The target is 8-oxo-dGTP diphosphatase, an enzyme that hydrolyzes an oxidized nucleotide before it can be built into DNA. The site consists largely of loops, with neighboring strand and helix residues, and offers exposed backbone, charged side chains and a patch of leucines.

Target sequence: MKIIDVAVGVIKRDNQIFISKRADELHQGGLWEFPGGKVEQQETVEQATARELLEEIGIKVLEQSEFMLIEHDYGDKQVRLHIQLIDKFLNEPSGKEGQRTQWVAIENLHLLAFPAANKAIIEKLESVF

Starting design, a 67-residue minibinder: NELEREIRETEEDIADVERKKAEFVKNTYSPDNPSDRQILQIMMENIEDLKQYLPMLEIALFIERAQ

Structure prediction before any mutation:
């Protein structure tokens, strides 16, 4: 069994969450998602989160906290999603890699299509905030 | 088959957002509310994106079956 750790950033400003859309991907095309990426060797989850958010959306993370851990079994591998809440950061986020992005109120996230694995994140956001 | 599953899931996502859009327009939407206008536009774009993705999956499935 191979274990893959993924850092996922939930960027919150007031009651809004920053989301992005995968561009030109065959898998899960047309779905919204939260920015993030794989945790690399010799990286912590916090380091990976900060690196990916700077690369993908151009923000400097100032504070982050553990929001969720989501584990999914995909046969011969397990993916662990480390969901980090980002509520203090520098710069205005934008799609640095050309991806579409939006700020969306927490109460409206359920109106949009996300991968099934991400629905638990939306549910927790609605319950906590 | 993974492609067949993804086609079904994409079709289900389209139907789900279309249903939610119709309910939002009927029960909540106000054209005077900028937030309502924003989310309606995003929902419409979401549906269109998914509808454009679906034929890509169908072509991929056709190619897979031809092998």
């Amino acid at each position: 069994m191979k274990i893959i750790d993924v850092a996922v950033g939930v960027i919150k400003r007031d009651n809004q969450i920053f989301i992005s859309k995968r561009a030109d991907e065959l898998h899960q095309g047309g779905l919204w998602e939260f920015p993030g990426g794989k945790v690399e060797q010799q990286e912590t989850v916090e380091q990976a989160t900060a690196r990916e958010l700077l690369e993908e959306i151009g923000i400097k993370v100032l504070e982050q906290s553990e929001f969720m851990l989501i584990e999914h079994d995909y046969g011969d591998k397990q993916v662990r999603l480390h969901i980090q809440l980002i509520d203090k950061f520098l710069n205005e986020p934008s799609g640095k890699e050309g991806q579409r992005t939006q700020w969306v109120a927490i109460e409206n996230l359920h109106l949009l299509a996300f991968p099934a694995a991400n629905k638990a994140i939306i549910e927790k956001l609605e319950s906590v905030f | 088959n993974e492609l067949e599953r993804e086609i079904r899931e994409t079709e289900e996502d389209i139907a789900d957002v279309e249903r939610k859009k119709a309910e939002f327009v009927k029960n909540t939407y106000s054209p005077d509310n900028p937030s309502d206008r924003q989310i309606l536009q995003i929902m419409m774009e979401n549906i269109e994106d998914l509808k454009q993705y679906l034929p890509m999956l169908e072509i991929a499935l056709f190619i897979e079956r031809a092998q």

The binder presents two helices to the target's loop from Asp24 to Trp32 and to its segment from Asn108 to Ala113. Each trial alters the running best, initially the starting design. Every structure, gain and loss described here is a computational estimate, not a measurement.

## Trial 1: Asp49 and Leu50

According to the structural model, p.Asp49Ala with p.Leu50Lys greatly decreases binding. In the running best, Asp49 on helix 2 forms salt bridges with target Lys21 and Arg100, while Leu50 rests against target Gly30. The variant cannot be placed reliably. Removing an acid and adding a base beside positive target residues plausibly turns attraction into repulsion.

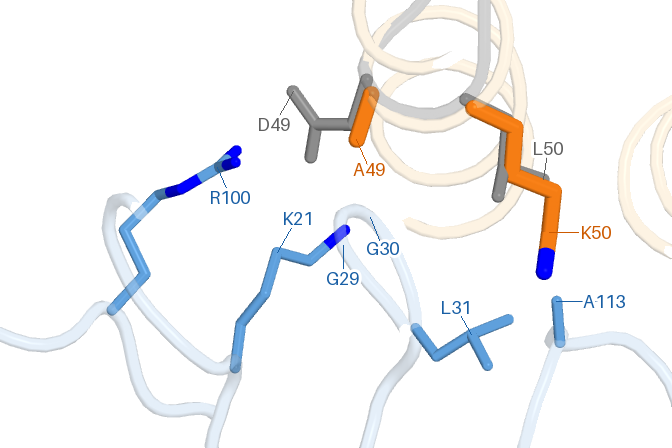
The substitutions p.Asp49Ala and p.Leu50Lys are overlaid on the earlier pose near target Lys21, Gly30 and Arg100, with old side chains gray, new ones orange and target residues blue. In every panel, a dashed line is a polar contact in that particular model; the text goes by what most predictions agree on, which may be fewer bonds.

## Trial 2: Ile42 and Tyr53

Combining p.Ile42Tyr and p.Tyr53Gln likely makes a much looser binder than the running best. On helix 2, Ile42 nestles against target Trp32, Gln102 and Leu112, and Tyr53 lies along target Leu26 through Gly29, hydrogen bonding to their backbone. No dependable pose emerges for the variant. Tyrosine may crowd the first site, or flexible glutamine may replace the ring poorly at the second.

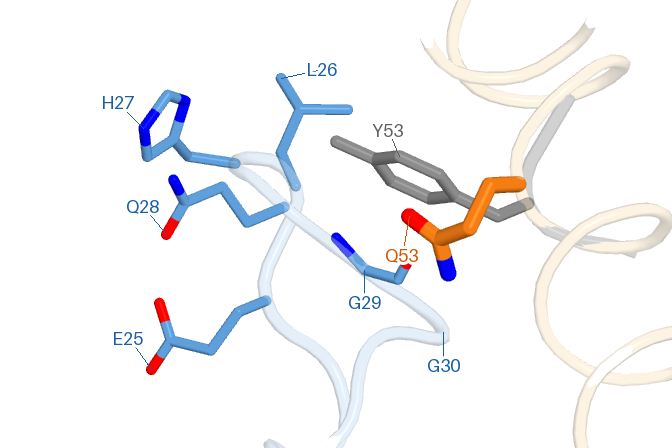
The p.Tyr53Gln substitution is overlaid on the earlier pose beside target Glu25 through Gly30.

## Trial 3: Asn46 and Tyr53

Following p.Asn46Lys and p.Tyr53Leu, the modeled complex is far less stable. Asn46, on helix 2, hydrogen bonds to the backbone of target Gly30 and Ala113, linking both sides of the site. The new contacts are uncertain, but lysine lacks the short amide and leucine's side chain cannot hydrogen bond, so either could disrupt backbone recognition.

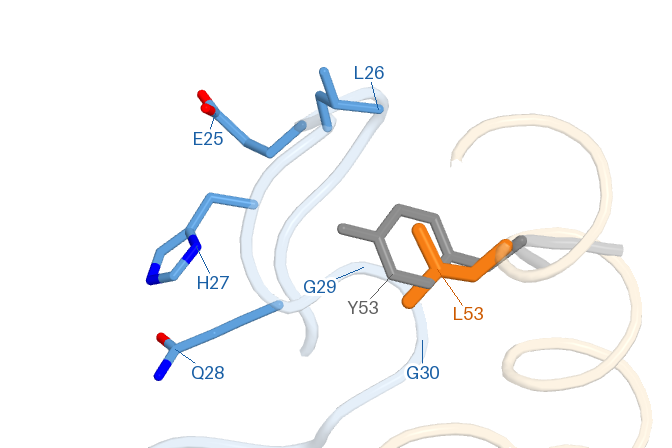
The p.Tyr53Leu substitution is superimposed on the earlier pose beside target Glu25 through Gly30.

## Trial 4: Lys20 and Tyr53

If the binder acquires p.Lys20Ser and p.Tyr53Val, the complex is expected to be less stable. On helix 1, Ser20 keeps the lysine's contact with target Leu111 but loses its hydrogen bond to the backbone of target His110. Val53 only grazes target Glu25, Leu26 and Gly30, without the tyrosine's hydrogen bonds, and binder Glu6 loses its bond to the backbone of target Gln28. The shorter side chains appear to leave the binder docked but less well anchored.

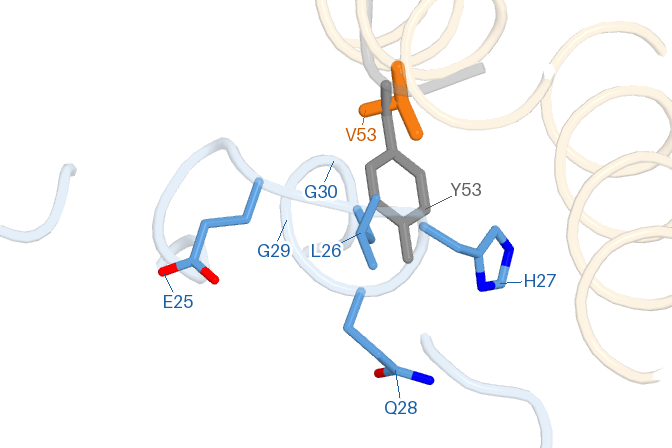
The p.Tyr53Val substitution appears beside target Glu25 through Gly30.

## Trial 5: Lys20 and Tyr53

Benchmarked against the running best, the variant with p.Lys20Thr and p.Tyr53Trp ranks far lower for predicted binding. Unlike the serine and valine pair, it has no trustworthy pose. Threonine may fall short of target His110, and tryptophan, although aromatic, may be too broad for the tyrosine's place on the target loop.

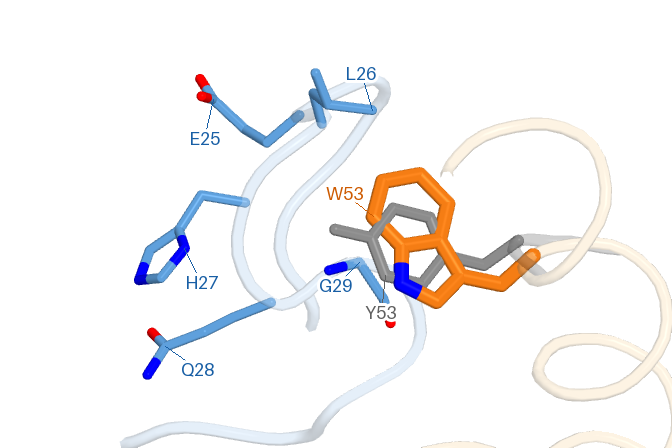
The p.Tyr53Trp substitution is overlaid on the earlier pose near target Glu25 through Gly29.

## Trial 6: Leu50 and Leu57

The pair p.Leu50Glu and p.Leu57Lys registers as a large regression in predicted binding. Beforehand, Leu50 covers target Gly30, and Leu57, farther along helix 2, brushes target Leu26. The variant's placement is unresolved. Glycine offers no countercharge, so burying a charge against it may be costly, consistent with both glutamate here and lysine in trial 1.

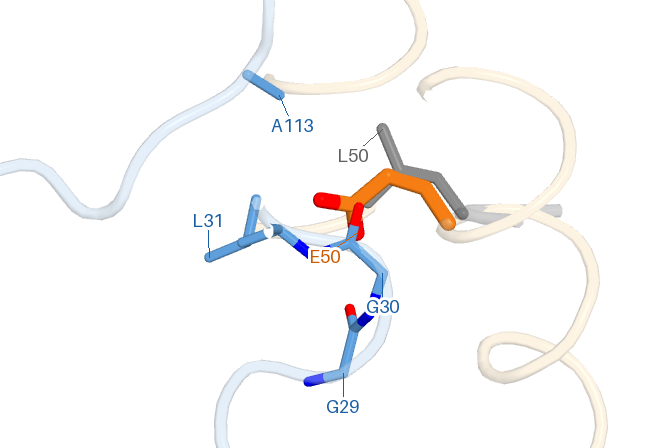
The p.Leu50Glu substitution is laid over the earlier pose near target Gly29, Gly30, Leu31 and Ala113.

## Trial 7: Glu6 and Glu45

The model indicates that p.Glu6Ala with p.Glu45Ser sharply decreases binding. Glu6 on helix 1 hydrogen bonds to the backbone of target Gln28, whereas Glu45 on helix 2 only skims target Arg100. With no reliable new pose, possible explanations are the missing hydrogen-bonding group at position 6 and reduced attraction to the target's basic residues.

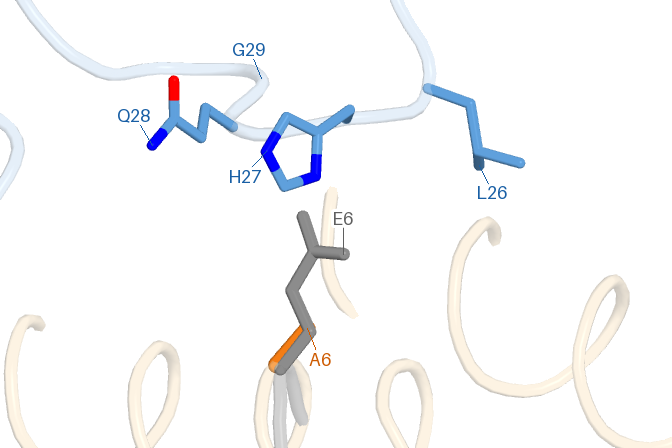
The p.Glu6Ala substitution is overlaid on the earlier pose beside target Leu26 through Gly29.

## Trial 8: Ile39 and Asp49

Together, p.Ile39His and p.Asp49His are predicted to make a much looser binder. Ile39 on helix 2 sits against target Asn108 and Leu112, and Asp49 pairs with target Lys21 and Arg100. Neither histidine can be located with confidence. The first makes a packing position more polar, while the second removes the negative charge needed for those salt bridges.

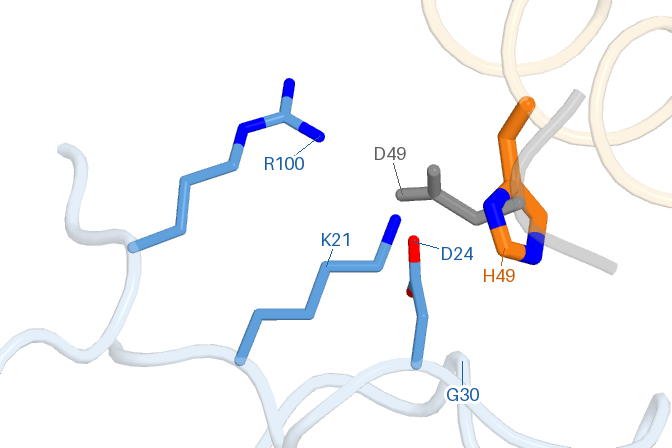
The p.Asp49His substitution is shown with target Lys21, Asp24, Gly30 and Arg100.

## Trial 9: Glu6 and Asn46

After p.Glu6Arg and p.Asn46Ile, the computed complex is much less stable. Both original residues bond to target backbone, Glu6 at Gln28 and Asn46 at Gly30 and Ala113. Arginine reverses a charge and isoleucine has no polar side-chain atoms, either of which might explain why no convincing arrangement emerges.

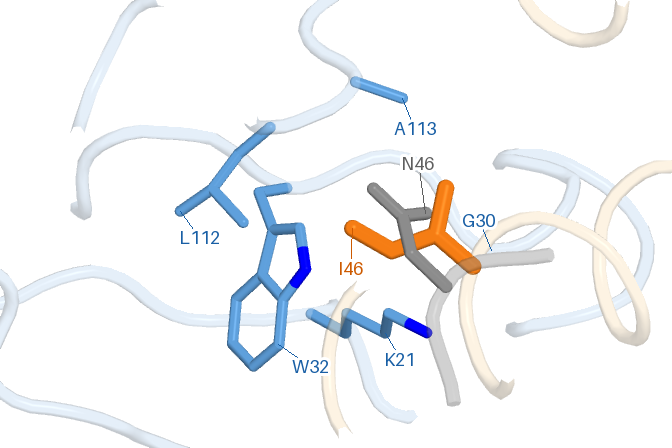
The p.Asn46Ile substitution appears among target Lys21, Gly30, Trp32, Leu112 and Ala113.

## Trial 10: Ile42 and Asn46

Assuming the binder acquires p.Ile42Gln and p.Asn46Asp, the complex is expected to be far less stable. Its geometry is uncertain. Glutamine brings polarity where Ile42 meets target Trp32 and Leu112. Aspartate keeps asparagine's shape but exchanges its hydrogen bond donor for a charge, which may suit the backbone of target Gly30 and Ala113 poorly.

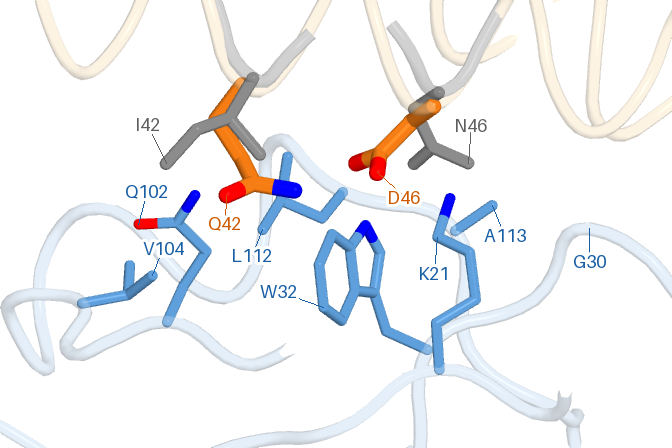
The substitutions p.Ile42Gln and p.Asn46Asp are overlaid on the earlier pose near target Gly30, Trp32, Gln102, Leu112 and Ala113.

## Trial 11: Ile42 and Asn46

Compared with the running best, the variant carrying p.Ile42Gly and p.Asn46His ranks far lower for modeled binding. It finds no well-defined position on the target. Glycine removes the side chain that meets target Trp32, Gln102 and Leu112 and may loosen helix 2. Histidine can hydrogen bond, but perhaps not with the geometry of the smaller amide.

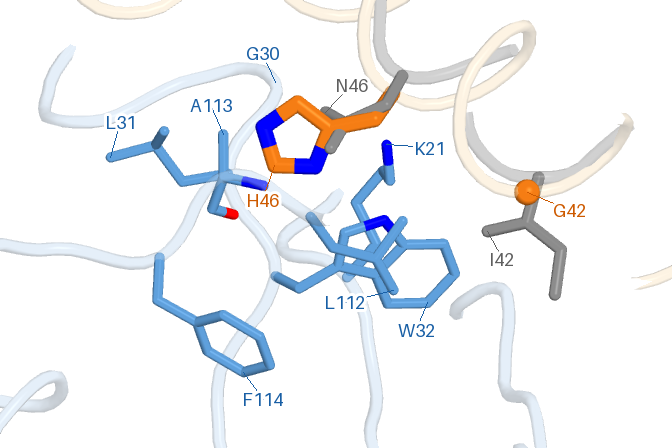
The substitutions p.Ile42Gly and p.Asn46His are superimposed on the earlier pose near target Gly30, Trp32, Leu112 and Ala113.

## Trial 12: Glu6 and Met43

For p.Glu6Tyr with p.Met43Phe, the computed result is a large regression from the running best. Glu6 bonds to the backbone of target Gln28, and Met43 on helix 2 leans on target Leu111. The replacements' contacts cannot be established, though rigid rings may fit badly where flexible chains are accommodated.

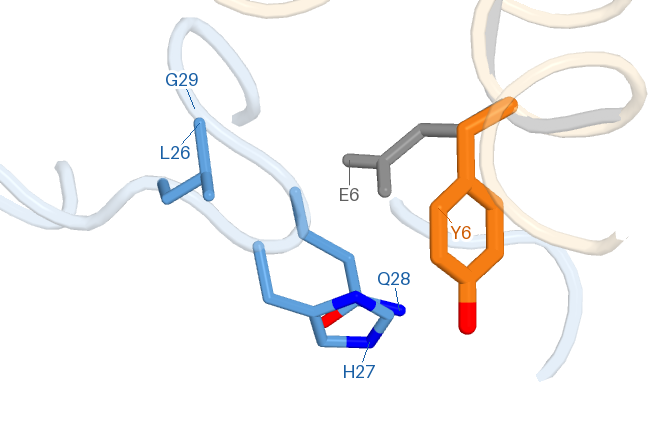
The p.Glu6Tyr substitution is laid over the earlier pose beside target Leu26 through Gly29.

## Trial 13: Ile42 and Tyr53

According to the structural model, p.Ile42Leu with p.Tyr53His increases binding. Leu42 retains packing against target Gln102, but not Trp32 or Leu112. His53 keeps the packing and backbone hydrogen bonds at target Leu26 and Gly29, giving up those at His27 and Gln28. Meanwhile, binder Glu6 leaves the backbone of target Gln28 to hydrogen bond and pack with target His27, and binder Ile39 gains contact with target Leu111.

A compact polar ring may let the interface settle more favorably, but the contacts alone do not explain the gain, and neither substitution is isolated. Both are carried into the new running best.

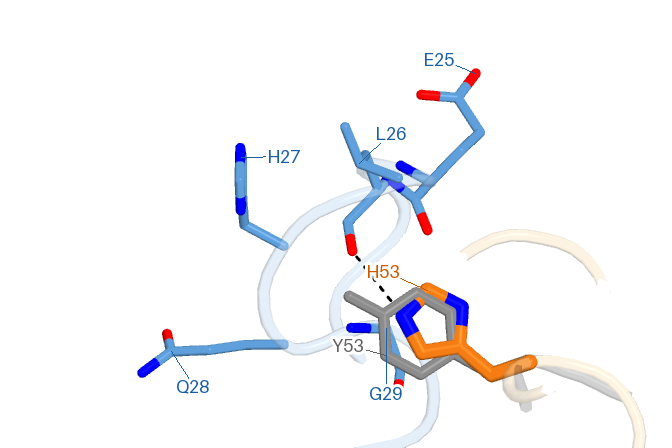
The p.Tyr53His substitution appears beside target Glu25 through Gly29.

## Trial 14: Val17 and Asp49

Introducing p.Val17Trp and p.Asp49Tyr is expected to make the binder much looser than the running best. Val17 on helix 1 fits against target Ala113, and Asp49 pairs with target Lys21 and Arg100. The variant lacks a credible pose, perhaps through crowding by the large rings or loss of the negative charge.

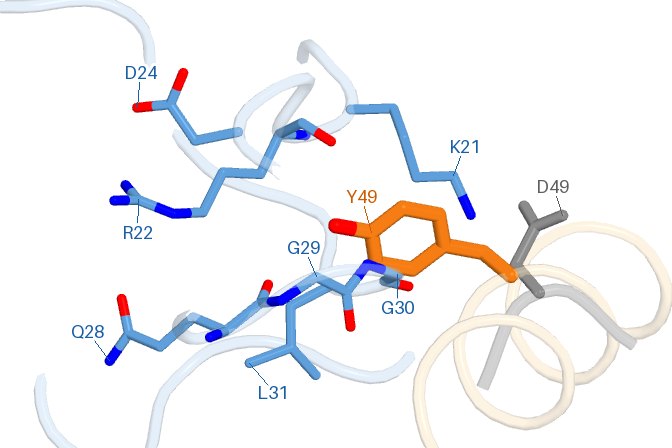
The p.Asp49Tyr substitution is overlaid on the earlier pose near target Lys21, Arg22, Asp24 and Gly30.

## Trial 15: Glu45 and Asp49

Following p.Glu45Tyr and p.Asp49Tyr, the predicted complex is far less stable. The original acids lie a helical turn apart, Glu45 grazing target Arg100 and Asp49 bridging to target Lys21 and Arg100. The tyrosines cannot be placed securely, but neutralizing this face probably leaves the target's basic patch without a partner.

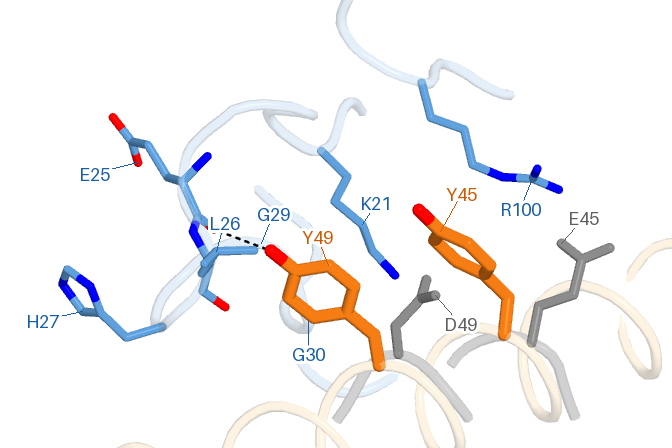
The substitutions p.Glu45Tyr and p.Asp49Tyr are shown with target Lys21, Leu26, Gly30 and Arg100.

## Trial 16: Asn46 and His53

Should the binder acquire p.Asn46Met and p.His53Val, the complex is predicted to be much less stable. Asn46 bonds to the backbone of target Gly30 and Ala113, and His53 to that of target Leu26 and Gly29. The variant's pose is indeterminate, and its nonpolar side chains are unlikely to reproduce these bonds. Val53 still permits docking in trial 4, which hints at a cost from Met46, although the backgrounds differ.

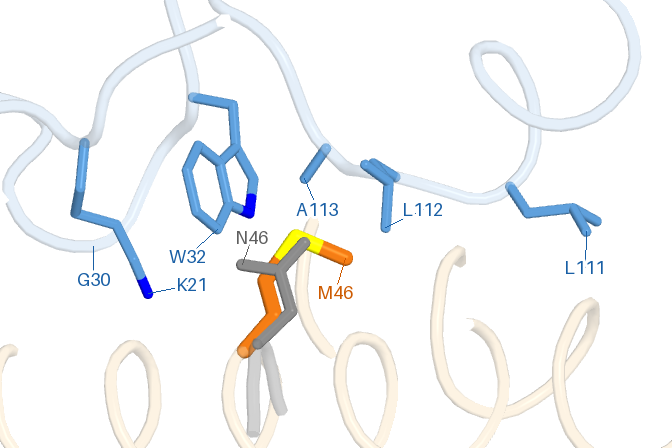
The p.Asn46Met substitution appears among target Gly30, Trp32, Leu112 and Ala113.

## Trial 17: Ile39 and Met56

Set against the running best, the variant with p.Ile39Met and p.Met56Lys ranks higher for predicted binding. Met39 keeps the isoleucine's contacts with target Asn108, Leu111 and Leu112. Farther along helix 2, where Met56 merely brushes target Glu25 and Leu26, Lys56 forms a salt bridge with target Asp24. Binder Asn46 gains packing against target Leu112, while binder Gln38 loses a hydrogen bond to the backbone of target Trp103.

The new charge pair is a plausible source of the gain, though methionine's adaptable shape may contribute. Both substitutions join the running best.

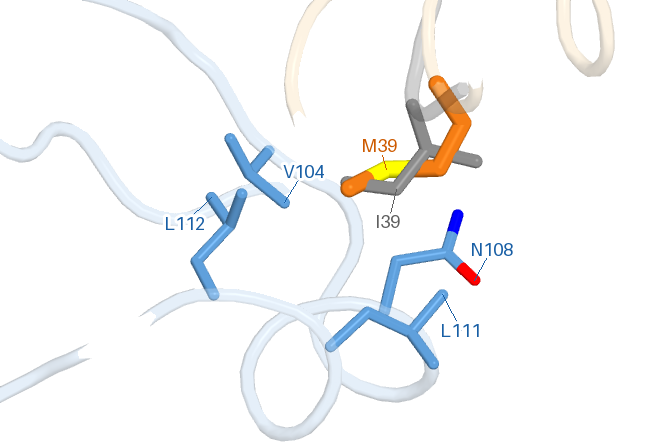
The p.Ile39Met substitution is shown with target Val104, Asn108, Leu111 and Leu112.

## Trial 18: Phe24 and Ala60

The pair p.Phe24Asp and p.Ala60Gly marks a large regression in computed binding. Phe24 on helix 1 covers target Leu111, and Ala60 on helix 2 meets target Leu26. No reliable pose results. Aspartate is a poor partner for leucine, while glycine removes a methyl group and favors helices less, so both hydrophobic contacts may suffer.

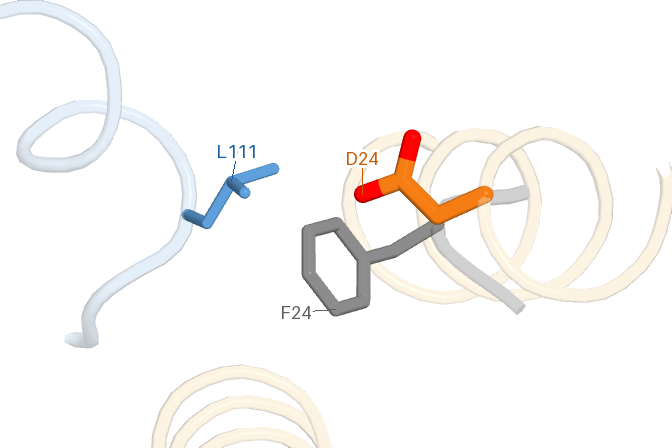
The p.Phe24Asp substitution appears beside target Leu111.

## Trial 19: Val17 and His53

In the model, p.Val17Tyr with p.His53Met greatly decreases binding. Tyr17 extends the valine's contact with target Ala113 to Leu111 and Leu112, hydrogen bonding to the latter's backbone. Met53, however, only skims target Gln28 and Gly29 and lacks the histidine's hydrogen bonds. Binder Asn46 loses its bond to target Gly30 and binder Leu50 its packing there, and both gain packing against target Ala113. The new contacts on one side of the site apparently fail to compensate for releasing the loop on the other.

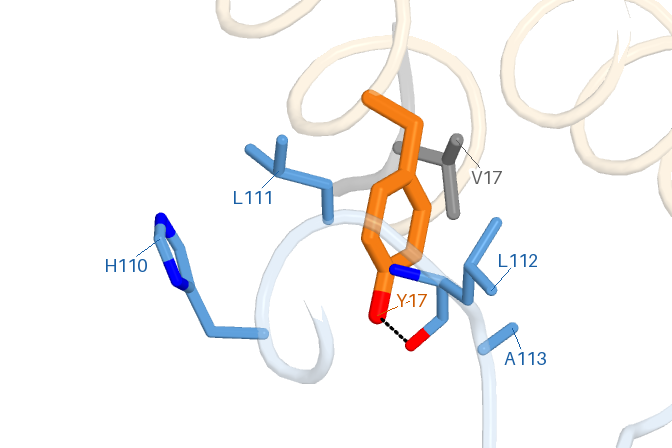
The p.Val17Tyr substitution is shown with target His110 through Ala113.

## What the target asks of a binder

The best design overall comes from trial 17 and carries p.Ile39Met, p.Ile42Leu, p.Tyr53His and p.Met56Lys. It ranks far above the starting design for predicted binding, and its interface is modeled with confidence.

Final sequence: NELEREIRETEEDIADVERKKAEFVKNTYSPDNPSDRQMLQLMMENIEDLKQHLPKLEIALFIERAQ

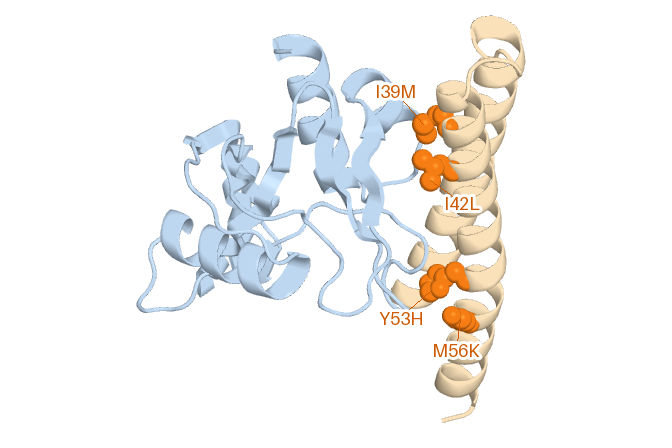
The whole final complex is shown with the target pale blue, the binder pale orange and side chains that differ from the start as orange spheres.

The predictions favor a binder whose second helix recognizes the target's loop backbone through compact polar side chains: Asn46 for target Gly30 and Ala113, and His53 for target Leu26 and Gly29. Around these they favor complementary charges, which in the final model pair binder Glu45 with target Arg100, binder Asp49 with target Lys21, and binder Lys56 with target Asp24. From helix 1, Glu6 hydrogen bonds to target His27, and Lys20 to the backbone of target His110.

Nonpolar side chains complete the favored surface. Binder Phe24, Met39 and Met43 gather around target Leu111, and binder Leu57 and Ala60 meet target Leu26. Binder Val17, Leu42 and Leu50 rest against target Ala113, Gln102 and Gly30, respectively.

Because all substitutions come in pairs, preferences at single positions remain inferences. Within that limit, the predictions argue against replacing binder Asn46, removing the acids at positions 6, 45 and 49, charging positions 24 or 50, or putting glycine at packing positions. They also disfavor large rings at positions 17, 42 and 43, and a nonaromatic side chain or tryptophan at position 53, where a modestly sized ring that hydrogen bonds to the loop fares best.